User: What surface does this antibody Fv cover on its target, an archaeal acylphosphatase?

Target: MKKSVRAYITGTVQGVFFREFIREKAEACGVKGYVRNLDDGRVEVWIEGNNKEVKEMLEACKEGPQHASIRRMDLLEEKYQGFKEFKVITI

Starting antibody: VH: QVQLVQSGAEVKKPGASVKVSCKAFGYTFTTYAIHWVRQAPGQGLEWVGWIVISLDFTNYAQKFQGRVTMTRDTSISTAYMELSRLRSDDTAVYYCARSPGTTWYFDIWGQGTMVTVSS VL: DIQMTQSPSSVSASVGDRVTIACRASESVNNYLNWYQQRPGKAPQLLIYAASKLQSGVPSRFSGSGSGTDFTLTINSLQPEDFATYYCQQILSEPLTFGGGTKLEIK

Predicted structure:
Amino acid sequence: MKKSVRAYITGTVQGVFFREFIREKAEACGVKGYVRNLDDGRVEVWIEGNNKEVKEMLEACKEGPQHASIRRMDLLEEKYQGFKEFKVITI
Amino acid sequence: QVQLVQSGAEVKKPGASVKVSCKAFGYTFTTYAIHWVRQAPGQGLEWVGWIVISLDFTNYAQKFQGRVTMTRDTSISTAYMELSRLRSDDTAVYYCARSPGTTWYFDIWGQGTMVTVSS
Amino acid sequence: DIQMTQSPSSVSASVGDRVTIACRASESVNNYLNWYQQRPGKAPQLLIYAASKLQSGVPSRFSGSGSGTDFTLTINSLQPEDFATYYCQQILSEPLTFGGGTKLEIK
């Protein structure tokens, strides 16, 4: 069964390297969705996949790249959206 | 109506493990997270960690990393916290509390489980 | 870790008094701050979330204010049932941390 999860990540997370790290991990885990910066300094990551894929992706987000400081992740389960790829959203 | 009911008091020796249960009633168990908070006698509150029920995704305070495991069984709407290698300063009341996924206010708490570790 | 400091550690007051309790965070937590009441022998109960928002069912004599590092819980017209310990909690950063508590005694 597919899961759809929206993660809001607080920390030192609003750089191009962070979103690219997320995209790379999403592709490795086989999940679909997107990553974008929010106006309040957080990053939003929407993650769709099976239970195993989503859990692996969430663990990657929690770890972050070597220079990121992840302070907190807020997780919201959503209805399945049907994303067909994983995108980095720049606006 | 909406409530969390915890397992009974436990007395343990140093070095043992304890597993506390927290059964949910009156709401959809899988749509919330469960946090665990402890309180030593006469002391304040200390956050232990949390589990996102639907995802089986956990995160623990660093102080407890390696000694605590949080699990759940969705078929009986029950969360668990297991703490190993107990020592006397683990003596506390252990609470479970629920929170919504995007806001971490603990609106419903279990009644608490006293865990006493004595030699 | 974000440290939360409450003052005073205890206060004695009479029914009808106005009581204020302070909570200071070691760094800004914006409005990511909750207040809990714990009556003797009971689990904590949520009073205030997002620094100033009253939880459903909480009497209007309770109010929260502040943002950033400095927060205040105010009880107007103290009632006998308000005898309890009050805790602030930051939820900005893991580990989530609580203040040391303020014990309110009614005289």

Expert: It covers a strand running from R71 to E77, the nearby strand residues K3 and V5, and a helix face bearing K55, L58, E59 and K62. Heavy-chain CDR-H2 meets the helix and L75, CDR-H3 lies against the strand, and the light chain reaches R71 and R72. All structures and binding effects here are computed, and none has been measured.

Antibody residues carry H: or L: and are numbered sequentially along each chain. Target residues have no prefix.

User: Tell me whether H:L55W leaves binding better or worse than the parent sequence, meaning the best design so far.

Expert: Far worse, by prediction. This CDR-H2 leucine rests against V5 and L75. Tryptophan keeps V5 and reaches K3, N51 and V54, but leaves L75, while neighboring H:S54 loses its hydrogen bonds to K3 and E77. The large ring probably displaces the loop.

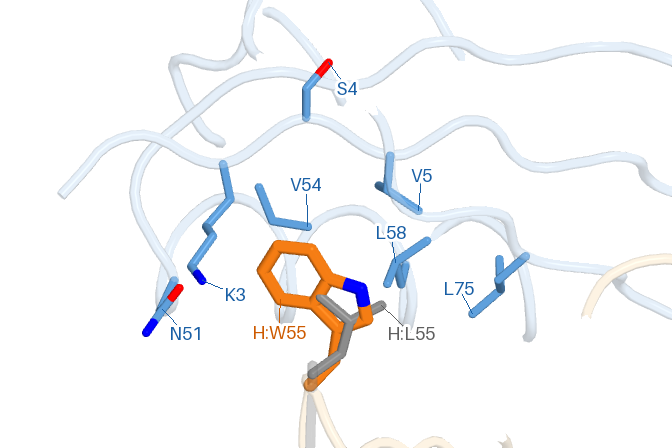
H:L55W is shown near K3, V5, N51, V54 and L75, with the old side chain gray, the new one orange and target residues blue. These views use one predicted model apiece and draw its polar contacts as dashes; the text follows the consensus of the predictions, so the two can differ.

User: Should I expect L:Y32F to boost binding?

Expert: No, expect a decline. Either ring at this CDR-L1 position only grazes R72, so the contacts don't explain why removing the hydroxyl hurts.

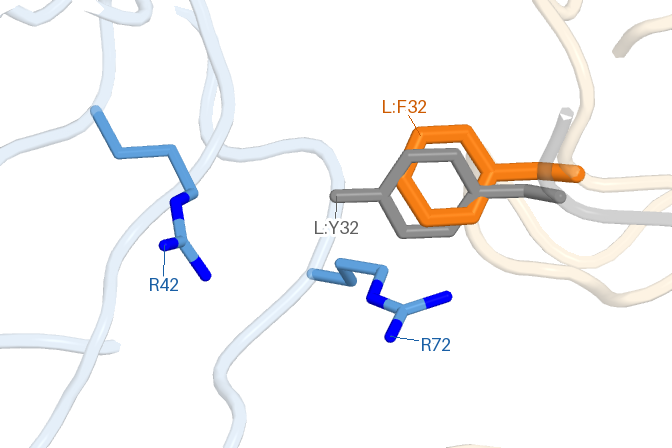
L:Y32F is shown with target residues R42 and R72.

User: What does L:L92R do to affinity?

Expert: It sharply reduces predicted affinity. The CDR-L3 leucine lightly brushes T10, R71 and R72, and the mutant cannot be placed reliably on the target. Repulsion from those two arginines is a plausible cause.

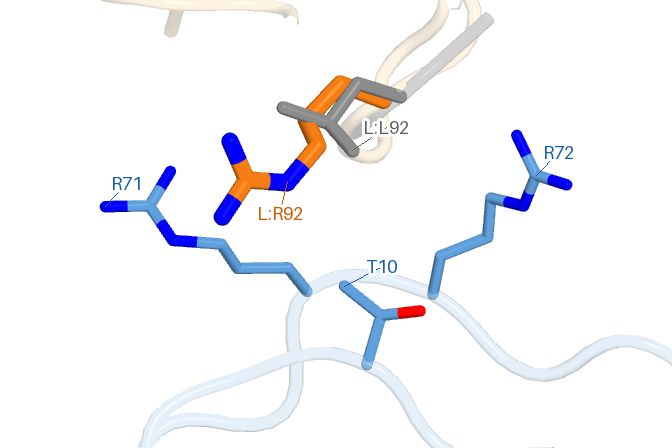
L:L92R is shown with target residues T10, R71 and R72.

User: I'm deciding whether to order L:S93L. Does it bind better or worse than the parent sequence?

Expert: Worse; modeled binding drops. This CDR-L3 serine lies against R71 and hydrogen-bonds to it. Leucine keeps the packing, but has no hydroxyl for the bond. A new backbone hydrogen bond from L:L92 to R72 apparently doesn't compensate.

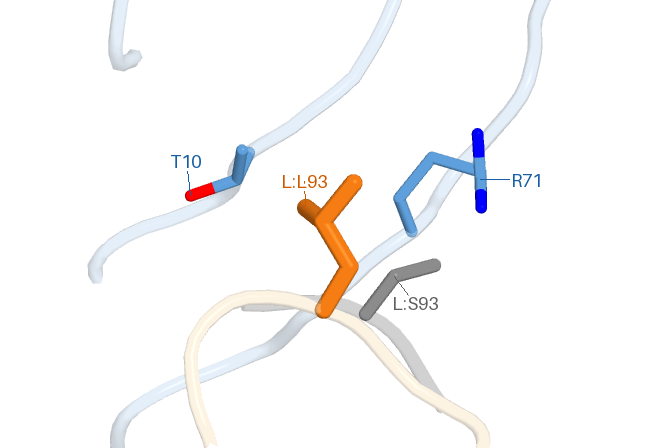
L:S93L appears beside the target's T10 and R71.

User: Is L:S93W worth synthesizing if my goal is tighter binding?

Expert: No, it is predicted to bind far worse. Where serine fits against R71, tryptophan leaves no dependable bound arrangement. Together with the leucine mutant, this suggests that the position tolerates bulk poorly.

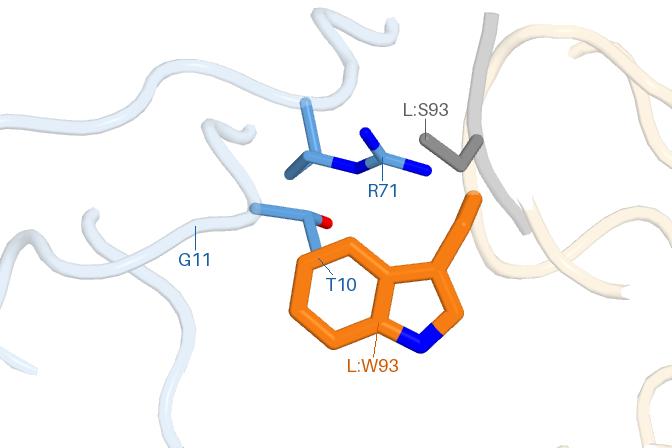
L:S93W appears with the target's T10, G11 and R71.

User: In what direction, if any, would H:W104A move binding?

Expert: Downward, in the models. This CDR-H3 tryptophan presses against R72 and hydrogen-bonds to D74, whereas alanine scarcely reaches R72. An indole likely suits the spot because it offers both a flat face for arginine and an NH for aspartate.

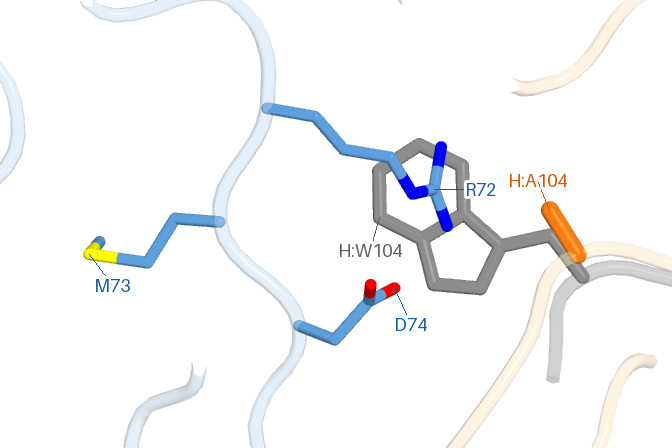
H:W104A is drawn with target residues R72, M73 and D74.

User: Does L:L92D leave binding better or worse than the parent sequence?

Expert: Much worse, as predicted from the structure. Aspartate replaces leucine's glancing contacts with a salt bridge to R71, but L:E27 loses its own bridge to that arginine. The mutant may pay for stripping water from a new charge while merely changing R71's partner.

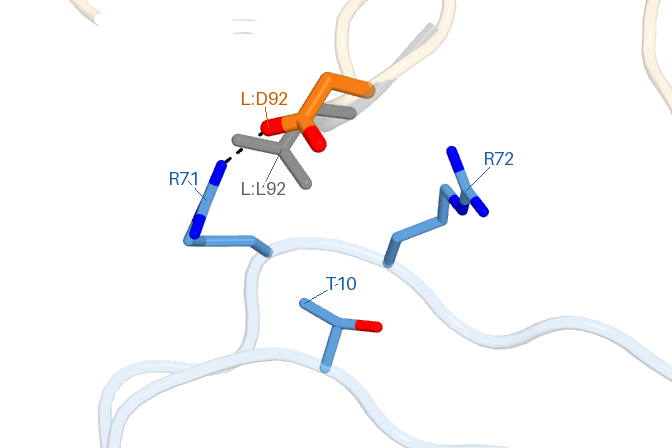
L:L92D is drawn with target residues T10, R71 and R72.

User: Should I expect a boost from L:L92Y?

Expert: No, expect about the same binding. Tyrosine makes fuller contact with T10 and R71 without evident benefit, so leucine stays. The position seems to accept an uncharged replacement more readily than either charge.

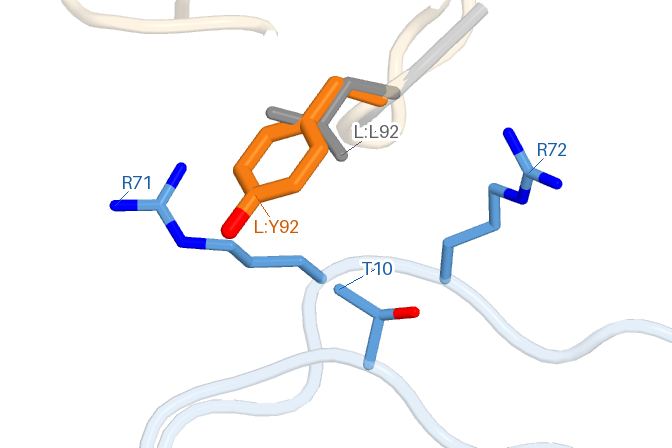
L:L92Y is shown beside the target's T10, R71 and R72.

User: What does L:I91Q do to affinity?

Expert: It reduces computed affinity. Both residues at this CDR-L3 position make a backbone hydrogen bond to R72, so the target contacts offer no explanation. Isoleucine may help support the loop's shape.

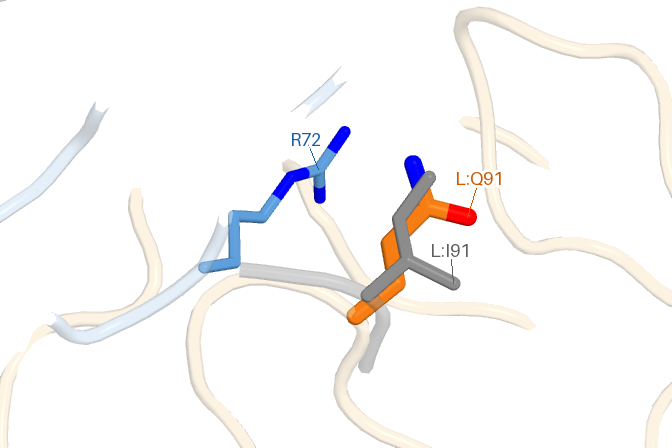
L:I91Q is shown with the target's R72.

User: If I order H:D56M, do I get better or worse binding?

Expert: Worse is the prediction. The CDR-H2 aspartate holds K55 through a salt bridge and a backbone hydrogen bond. Neutral methionine loses both and only skims the lysine. H:L55 gains contact with K3, but the charge pairing appears to matter more.

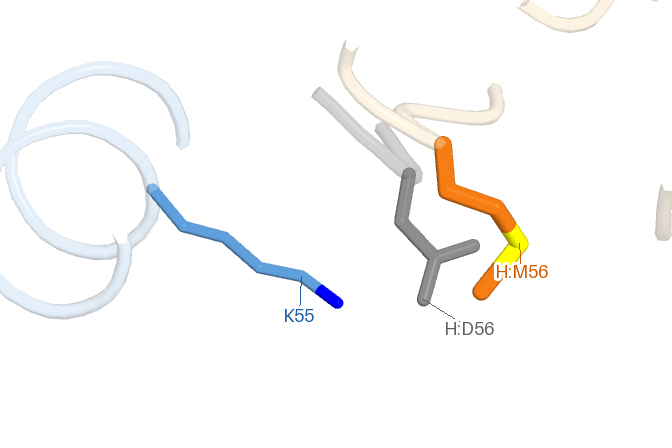
H:D56M appears next to the target's K55.

User: Is L:L96F worth making for tighter binding?

Expert: Yes, predicted binding improves, and L:L96F enters the parent sequence. Neither side chain at this CDR-L3 position contacts the target consistently, so the effect may be indirect, perhaps through how the two antibody chains fit together. H:W50 now meets L75, and H:L55 reaches K3 and V54. Meanwhile, the H:S54 backbone bond to K3, the H:D56 bridge to K55 and the H:T102 contact with L76 disappear.

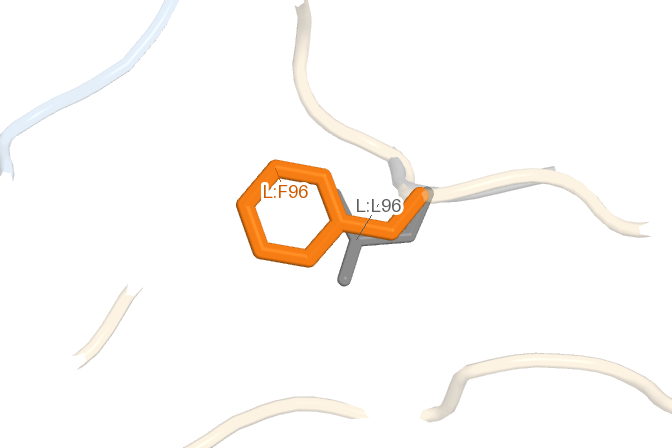
L:L96F is shown with no target residue close enough to draw.

User: Which way, if any, would H:G101P move binding?

Expert: Upward, in the models, so it is carried forward too. The CDR-H3 glycine only brushes D74, L75 and L76, while the proline mutant forms a backbone-to-backbone hydrogen bond with L75. Proline has no backbone NH, so its ring probably holds its carbonyl in position to accept that bond.

The H:D56 bridge to K55 returns, and H:T102 meets D74. H:L55 shifts from K3 and V54 back to L75, which H:W50 releases.

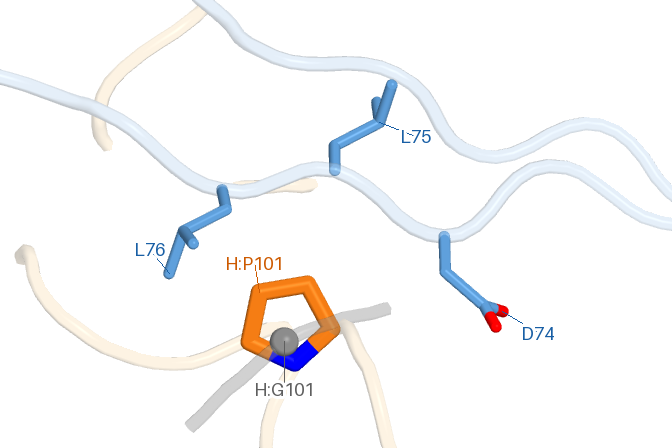
H:G101P is drawn alongside target residues D74, L75 and L76.

User: Tell me whether L:E94Y binds better or worse than this parent sequence.

Expert: Worse, by prediction. Tyrosine keeps this CDR-L3 position's main-chain hydrogen bond with R71 and adds packing against R71 and R72. However, the H:P101 bond to L75 is lost, suggesting that the local gain disturbs the fit farther along the strand.

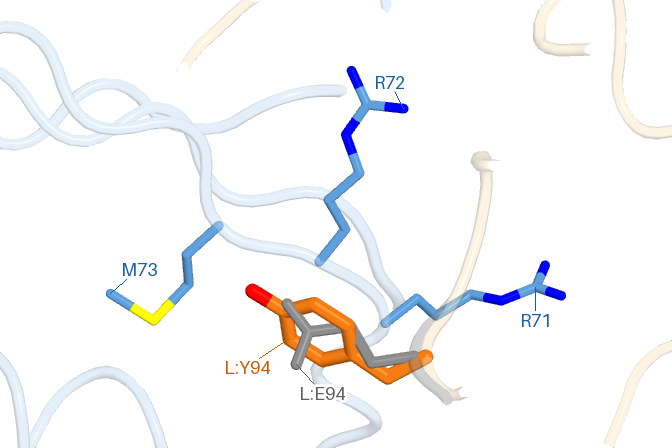
L:E94Y is shown with target residues R71, R72 and M73.

User: Is H:S54N likely to boost binding?

Expert: No, expect a decline. In the parent sequence, this CDR-H2 serine hydrogen-bonds to E77 and makes a backbone bond with K3. Asparagine bonds to and leans on E77, but drops K3. The change seems to spread to CDR-H3: H:T103 gains backbone bonds to R72 and D74, while H:W104 loses its hold on both and H:P101 loses its bond to L75.

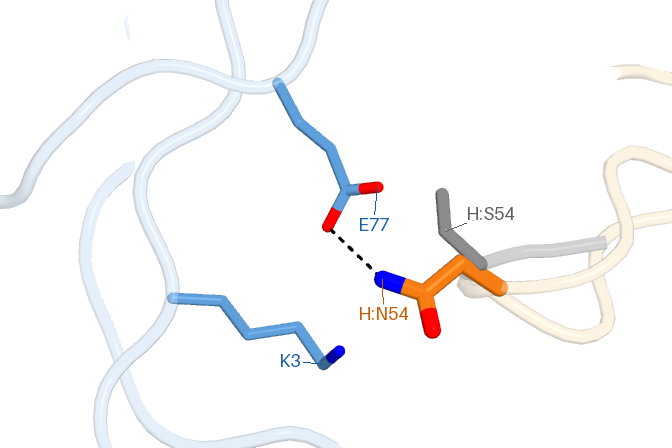
H:S54N appears with the target's K3 and E77.

User: How does H:T102R affect affinity?

Expert: It lowers predicted affinity. The CDR-H3 threonine sits against D74 and L76. Arginine retains only L76, forming no salt bridge with D74, and the H:P101 bond to L75 goes again. A compact side chain may let the loop lie closer to the strand.

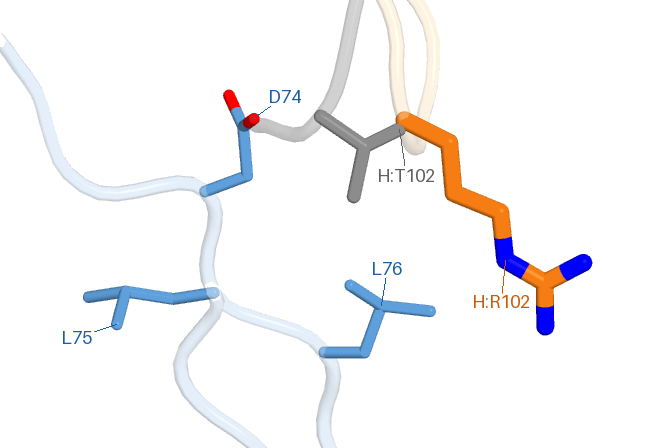
H:T102R is shown near target residues D74, L75 and L76.

User: I'm considering ordering H:F57E. Does it bind better or worse?

Expert: Far worse; modeled binding drops steeply. This CDR-H2 phenylalanine nestles between helix and strand, touching L58, E59, K62, M73 and L75. Glutamate yields no trustworthy complex, probably because it removes the ring and puts a charge in a largely nonpolar patch beside E59.

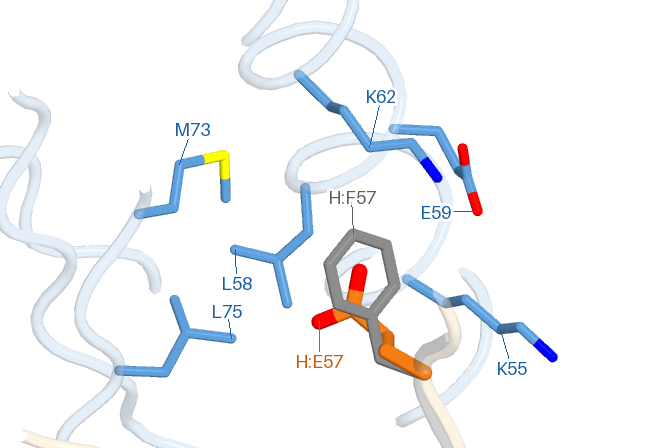
H:F57E is overlaid on the parent's pose among target residues K55, L58, E59, K62, M73 and L75.

User: Is L:E94F worth synthesizing for tighter binding?

Expert: Yes, it is predicted to bind better, and the mutation is kept. Phenylalanine preserves glutamate's main-chain bond with R71 and adds packing against R72. H:T102 trades its D74 contact for a backbone bond to R72, while H:W104 and L:F96 give up the R72 packing they have in the parent sequence.

Unlike tyrosine, phenylalanine leaves the H:P101 bond to L75 intact. The two differ only by a hydroxyl, which may force a less favorable seating.

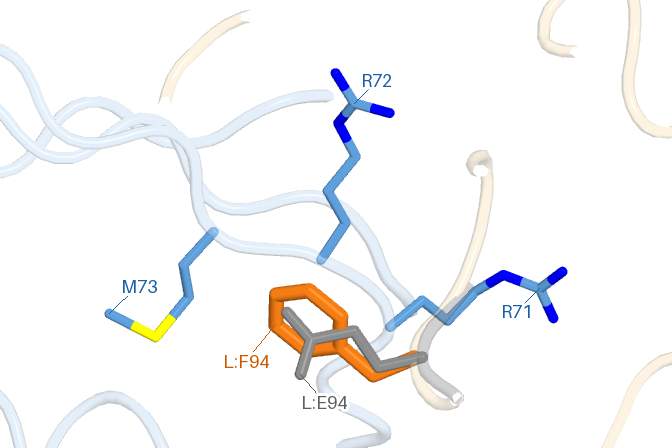
L:E94F is drawn with target residues R71, R72 and M73.

User: Which design comes out best overall?

Expert: The one combining L:L96F, H:G101P and L:E94F. It has a confidently modeled interface and is predicted to bind far better than the starting antibody.

Final antibody: VH: QVQLVQSGAEVKKPGASVKVSCKAFGYTFTTYAIHWVRQAPGQGLEWVGWIVISLDFTNYAQKFQGRVTMTRDTSISTAYMELSRLRSDDTAVYYCARSPPTTWYFDIWGQGTMVTVSS VL: DIQMTQSPSSVSASVGDRVTIACRASESVNNYLNWYQQRPGKAPQLLIYAASKLQSGVPSRFSGSGSGTDFTLTINSLQPEDFATYYCQQILSFPFTFGGGTKLEIK

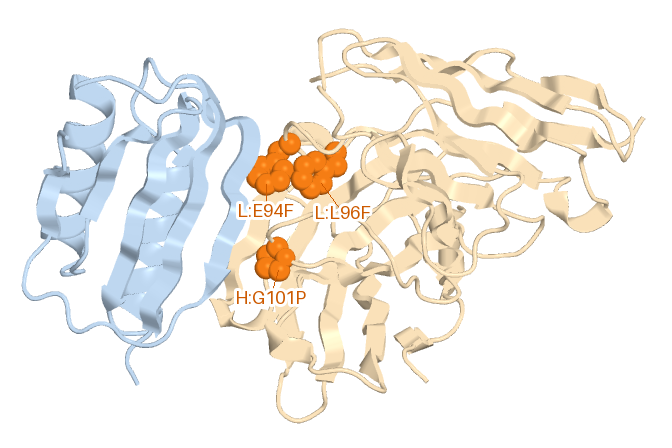
The whole final complex is shown with the target pale blue, the antibody pale orange and the side chains of L:L96F, H:G101P and L:E94F as orange spheres.

User: What does this target want from a binder?

Expert: Around the helix and adjoining strands, the predictions favor an aromatic anchor at H:F57, an acid at H:D56 facing K55, a medium-sized hydrophobic residue at H:L55, and small, polar H:S54 beside K3 and E77.

Along the R71 to E77 strand, they favor backbone pairing, with rigid H:P101 at L75 and L:F94 at R71, its ring against R72. Compact H:T102, the H:W104 bond to D74 and the L:E27 bridge to R71 accompany that pairing. They also prefer L:F96, L:I91 and L:Y32, for less clear reasons.

They disfavor either charge at L:L92, bulk at L:S93, tryptophan at H:L55, tyrosine in place of L:F94 and an acid at H:F57. A new contact is best judged alongside what it displaces elsewhere in the interface.